Side-chain replacements in a minibinder against a bacterial cold-shock protein

Target, bacterial cold-shock protein: MPTGTVKWFDHAKGYGFIHPDDGSADLFAHFSSIVETTDARPLARDDHVQYEVGPGKKGPQANTISVIG

Starting binder: SELEERLKQRKILLKIYKDLKDFIKKNGLKAAKSRIRNIIKELPKSMKGQREVLESILNSKDDDKAISIAKNMVEFLKIWISRLKEKIKALQ

Backbone model:
């Protein structure tokens, strides 16, 4: 299951980017794709996440995003 | 019980962001800053993400950006509340 670190998240736009742990290209992440968390917060810089990679309008994006640490 | 506690927490946050959005729309961000600072002060330290969102609202360059952040949090929390309710129902 892919994992990565949140590079940044813009709360006014509701999206940001994840830097994959495997060193592949950064992935677009929209807040509507966050599906499981132990708290009520959106993504924050340096959050460790797991996700699925899927197609997006601007290239691959992160789906089913869960904060793991 | 853990899921129910999360649901309670998210409903509280939803009300905070809805009220803040409406207050800023009516009165402007400048009028809301002390209210935002008080909310930040009362947050548990474990709520790093909520603090970052509230600080983003506080430091917004204009009312529209502040309103957009609050609006996005309302939408985000509504999605999570719906999902938590389904999870709780599935366990019953």
């Amino acid at each position: 299951m892919p994992t990565g670190t949140v590079k940044w998240f813009d709360h006014a736009k509701g999206y940001g980017f994840i830097h994959p742990d495997d060193g592949s290209a950064d992935l677009f992440a929209h807040f509507s794709s966050i599906v499981e968390t132990t708290d009520a917060r959106p993504l924050a810089r340096d959050d460790h996440v797991q996700y699925e990679v899927g197609p997006g309008k601007k290239g691959p994006q992160a789906n089913t995003i869960s904060v793991i640490g | 019980s853990e899921l129910e506690e999360r649901l309670k927490q998210r409903k509280i946050l939803l009300k905070i962001y809805k009220d803040l959005k409406d207050f800023i729309k009516k009165n402007g961000l400048k009028a809301a800053k002390s209210r935002i600072r008080n909310i930040i002060k009362e947050l548990p330290k474990s709520m790093k993400g909520q603090r970052e969102v509230l600080e983003s609202i506080l430091n917004s360059k204009d009312d529209d950006k502040a309103i957009s952040i609050a609006k996005n949090m309302v939408e985000f929390l509504k999605i999570w509340i719906s999902r938590l309710k389904e999870k709780i129902k599935a366990l019953q």

All structures and binding changes described here are computed, with each variant judged on its predicted interface rather than by experiment.

Trial 1. R6G/G49Q leaves predicted affinity essentially unchanged from the starting design. Binder position 6, in helix 1, has no lasting target contact before or after. In helix 3, G49 only grazes target R41, whereas glutamine lies against and hydrogen-bonds to both D39 and R41. These additions bring no net benefit, and neither replacement is kept.

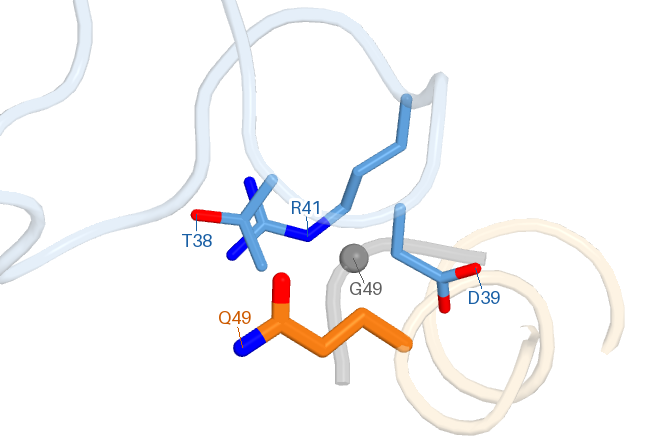
G49Q beside target T38, D39 and R41, with the old side chain gray, the new one orange and target residues blue. Only one of the repeated predictions is pictured each time, with dashes for its possible hydrogen bonds; the discussion ignores those that don't recur across predictions.

Trial 2. G49Q/V53T is predicted to diminish binding, and the variant cannot be placed reliably on the target. Binder V53, in helix 3, had rested against target H11. Since G49Q was tolerated in trial 1, suspicion falls on threonine, which puts a hydroxyl where a nonpolar methyl was.

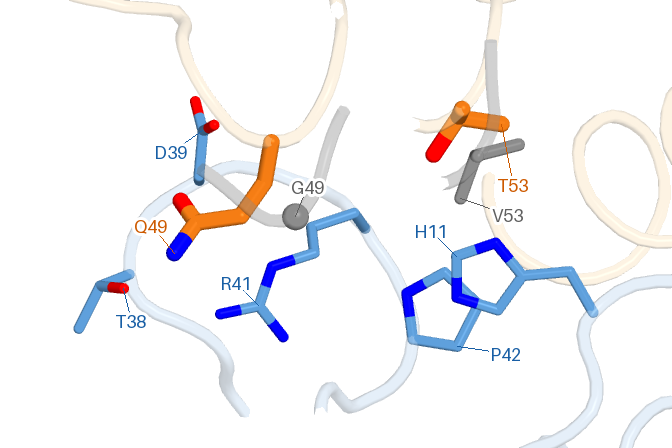
G49Q/V53T near target H11, D39, R41 and P42.

Trial 3. With R10E/E52Y/M73E/F76P, predicted affinity is far lower, and the binding orientation is uncertain. Binder R10 had contacted target A40, while helix 4 residues M73 and F76 covered target P42, with F76 also reaching F31, I34 and R41. Proline probably distorts that helix and E73 brings charge to a nonpolar patch, though the effects cannot be separated.

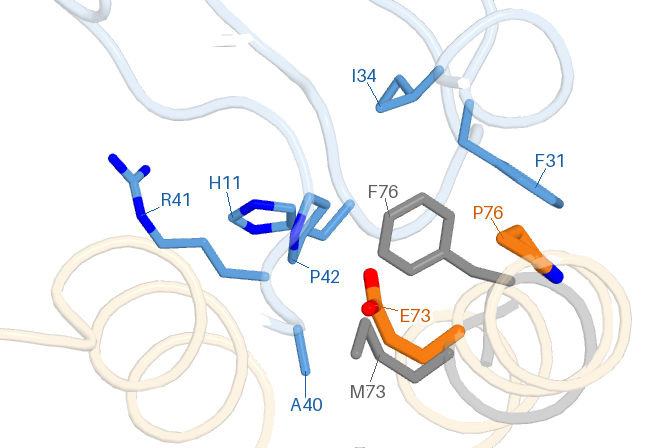
F76P and M73E, overlaid on the earlier pose, near target F31, I34, R41 and P42.

Trial 4. Predicted affinity is lower for I69L/F76H, which has no dependable pose. Binder I69, in helix 4, had packed against target H11 and A12. Leucine may fit there differently, or the more polar histidine may be a poor partner for target F31, I34 and P42.

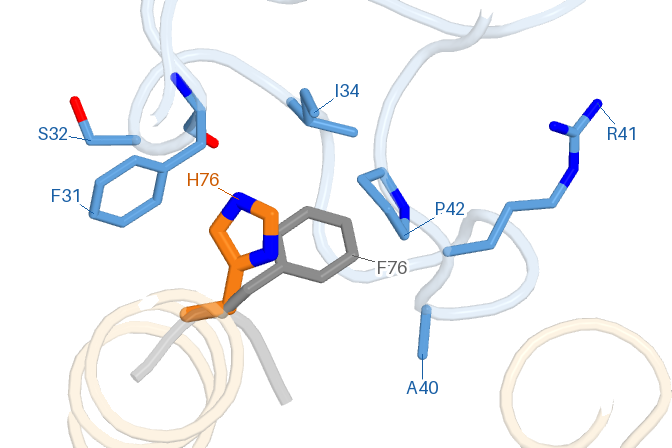
F76H among target F31, I34, R41 and P42.

Trial 5. R6Y/I79M makes no appreciable difference to predicted affinity. Binder position 6 still lacks a stable contact. In helix 4, methionine retains the contact of I79 with target S32 and extends to F31, without evident gain. The starting design remains the best design so far.

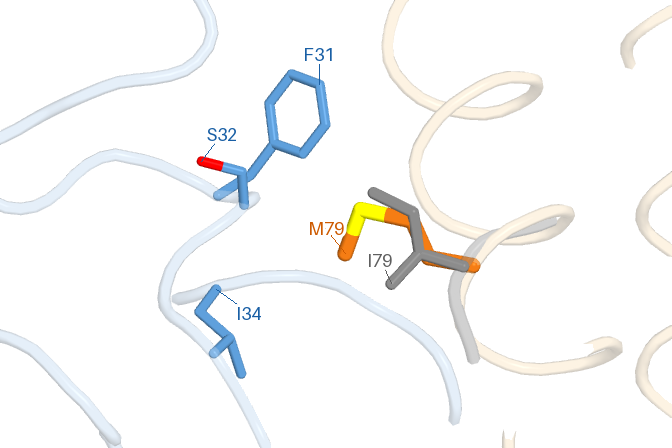
I79M beside target F31, S32 and I34.

Trial 6. E5R/R10K is predicted to boost binding. Binder position 5 stays clear of the interface. Like the arginine before it, K10 touches target A40, but it also forms a salt bridge with E36 and a hydrogen bond to the T37 backbone, and binder L84 now meets E36. Better placement of the positive charge is the likely explanation. Both replacements enter the best design so far.

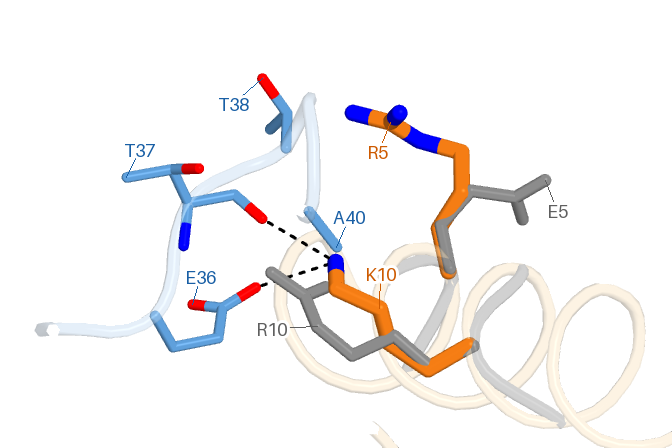
R10K and E5R, with the old binder overlaid on the new pose, and target E36, T37, T38 and A40.

Trial 7. For E75L/R83S, predicted affinity is lower. Both positions are in binder helix 4. Leucine lies against target F31 much as glutamate did, whereas the short serine gives up the hydrogen bond from R83 to the target S32 backbone. That loss may contribute, but it is not tested alone.

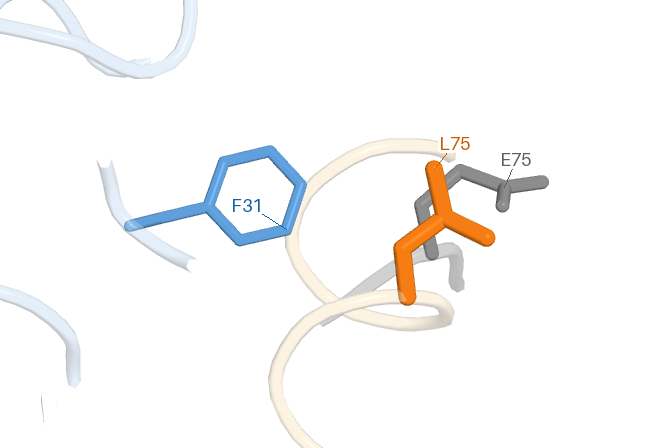
E75L beside target F31.

Trial 8. N72Y/F76V is predicted to diminish binding. Binder N72, in helix 4, hydrogen-bonds to the backbone of target H11 and A12; tyrosine trades these bonds for packing along A12, K13 and G14. Valine keeps only F31 among the target partners of F76, and binder W80 loses contact with target T37. Extra packing at 72 apparently cannot offset these losses.

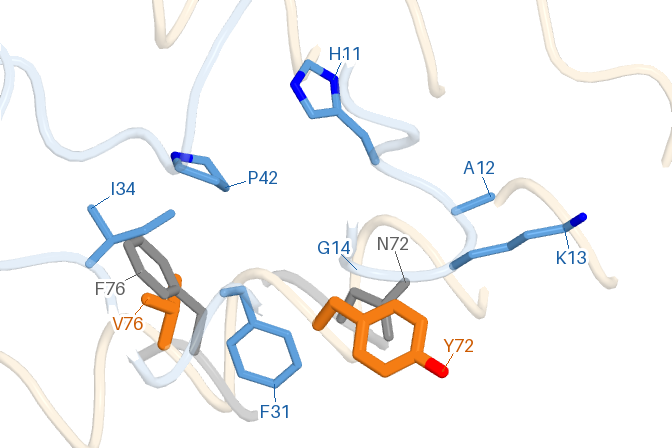
N72Y/F76V with target H11 to G14, F31, I34 and P42.

Trial 9. V53Y/R83M gives lower predicted affinity, with no trustworthy placement of the binder. Tyrosine may be too large for the spot where binder V53 now meets target P42, and methionine cannot reproduce the hydrogen bond from R83 to target S32.

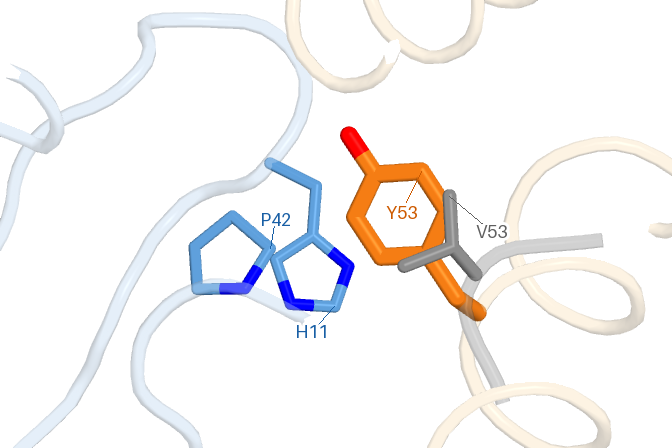
V53Y near target H11 and P42.

Trial 10. Predicted affinity is far higher with Q50Y/E52S/K65E/F76L. In helix 3, Y50 preserves the hydrogen bond to the target A40 backbone, and S52 is marginal to the interface, as E52 was. In helix 4, E65 eases away from target A12, and L76 retains F31 but not I34, R41 or P42. Binder S56 gains a hydrogen bond to target H11, while K10, G49 and I79 lose contacts. Leucine may let the helices seat differently, but the contacts do not explain so large a gain. All four replacements are carried forward.

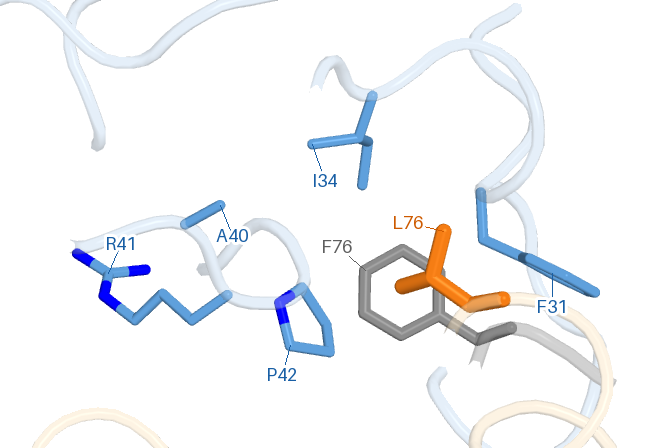
F76L with target F31, I34, R41 and P42.

Trial 11. K10L/N72H is predicted to diminish binding sharply. Histidine keeps the bonds of N72 to the target H11 and A12 backbone and adds packing. Leucine, however, forfeits the salt bridge to target E36 and the hydrogen bond to T37, making it the likelier cause. Binder Y50 and L84 also lose contacts, and new backbone bonds from R6, G49 and S68 do not compensate.

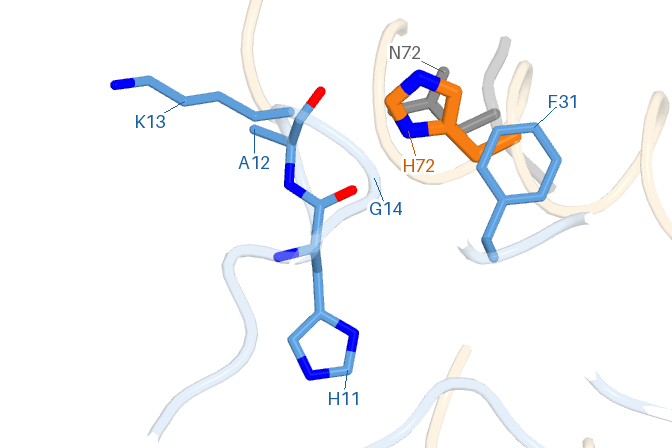
N72H beside target H11 to G14 and F31.

Trial 12. Y50N/I79M yields higher predicted affinity. Asparagine hydrogen-bonds to the backbone of target D39 as well as A40, a role suited to its compact amide, and binder K10 regains contact with A40. M79 touches target S32, as isoleucine did. Because I79M was in a neutral pair in trial 5, N50 plausibly contributes more. Both join the best design so far.

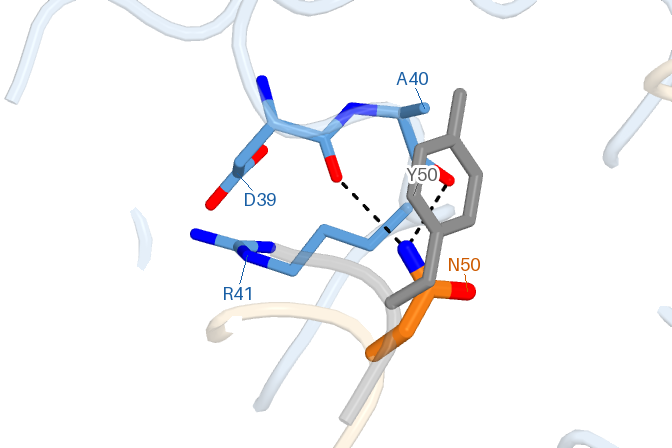
Y50N beside target D39, A40 and R41.

Trial 13. With Q9K/V53N/R83Q/L84K, predicted affinity is much lower. K9 loses the glutamine's hydrogen bond to the target T38 backbone, N53 keeps P42 but loses H11, and K84 only skims E36. Binder R83 had no persistent contact left to lose. The salt bridges from binder R6 and K10 to target E36 both disappear, suggesting that helix 1 is dislodged despite added packing elsewhere.

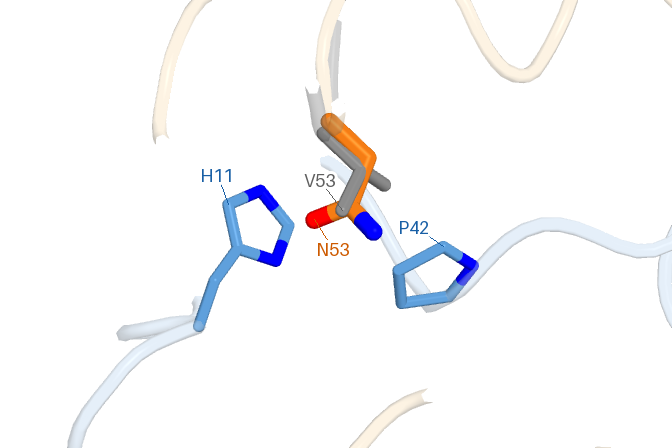
V53N near target H11 and P42.

Trial 14. R6A/L13P/N72D/L76A is predicted to diminish binding greatly, and the pose is unresolved. A6 cannot pair with target E36, and proline probably disturbs binder helix 1. Aspartate lacks the amide hydrogen-bond donor of N72, while alanine offers little to cover target F31 and P42, which L76 had reached. Any of these could contribute.

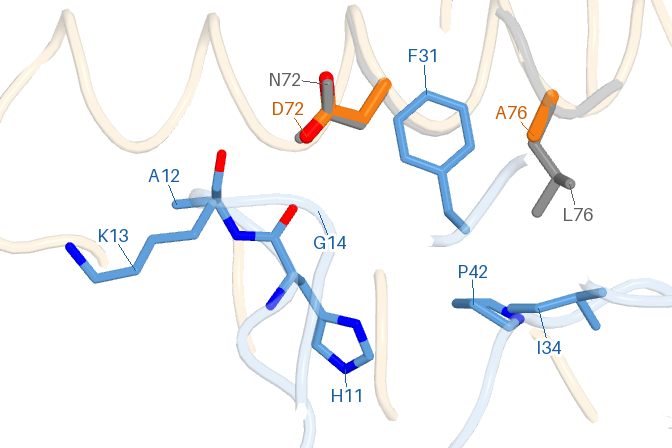
N72D and L76A, overlaid on the earlier pose, with target H11 to G14, F31 and P42.

Trial 15. Predicted affinity is far lower for R6H/I69M/M73Y/L76W. Y73 adds a hydrogen bond to the target A40 backbone, W76 reaches target F9, and binder R83 and K87 gain polar contacts. Yet M69 loses target H11, positions 6 and 10 lose their salt bridges to E36, and Q9 releases T38. The larger rings may shift the binder at the expense of helix 1.

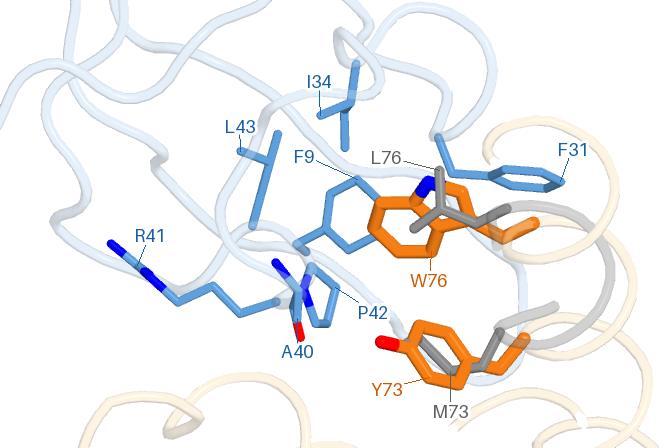
L76W and M73Y among target F9, F31, A40 and P42.

Trial 16. K10V/L84M results in lower predicted affinity. Methionine contacts target E36 as L84 did, but the short, uncharged valine abandons E36 and T37 and scarcely reaches A40. Binder Q9 also loses its bond to target T38. As in trial 11, removing the lysine seems the main cost.

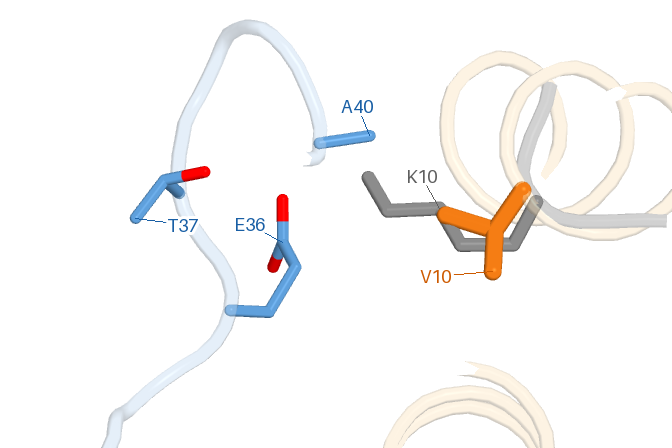
K10V near target E36, T37 and A40.

Trial 17. N50A/E65L/N72V/L84Y is predicted to diminish binding markedly. A50 loses the hydrogen bonds to the target D39 and A40 backbone, and V72 those to H11 and A12; binder R6, Q9 and K10 also shed contacts. L65 packs against target A12, Y84 hydrogen-bonds to E36, and binder W80 and R83 gain backbone bonds, but these apparently cannot make up for the asparagines.

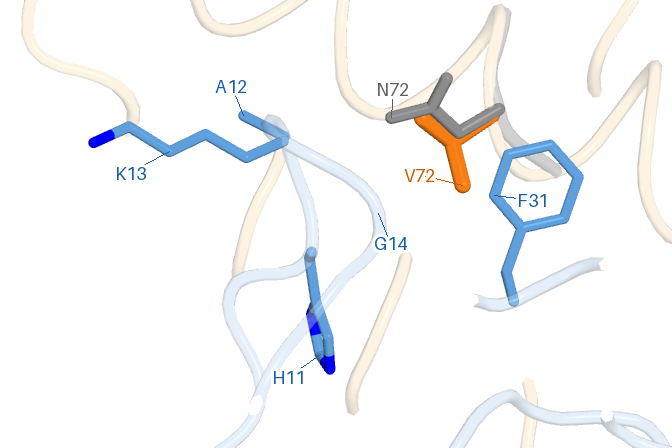
N72V beside target H11 to G14 and F31.

The best design overall comes from trial 12 and carries E5R/R10K/Q50N/E52S/K65E/F76L/I79M relative to the start. Its interface is modelled with confidence, and its predicted affinity is far higher than that of the starting design.

Final binder: SELERRLKQKKILLKIYKDLKDFIKKNGLKAAKSRIRNIIKELPKSMKGNRSVLESILNSKDDDEAISIAKNMVELLKMWISRLKEKIKALQ

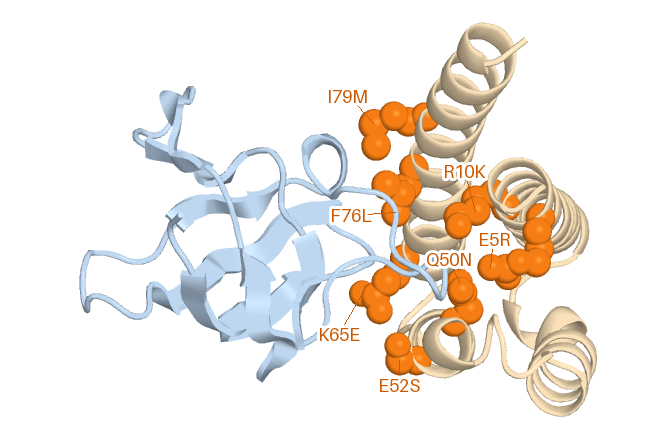
The final complex, with the target pale blue, the binder pale orange and side chains that differ from the start as orange spheres.

The predictions favor a binder that grips the target's E36 to A40 loop with polar side chains. Lysine at binder position 10 pairs with E36 and bonds to the T37 backbone, supported by R6 at E36 and Q9 at T38. Asparagines at binder positions 50 and 72 engage the backbone of target D39/A40 and H11/A12, respectively.

Around target H11, F31 and P42, the predictions favor moderately sized nonpolar side chains: binder V53, I69, M73 and L76. Binder W80 spans target I34 to E36 and A40 and bonds to the I34 backbone, with L84 against E36, although W80 itself was never varied.

Changes to avoid, by the same predictions, are loss of the positive charge at binder position 10, polar or bulky residues at 53, replacement of N72, very small, polar or oversized residues at 76, and proline within the helices. These are inferences from combined replacements, and added contacts alone often bring no predicted gain.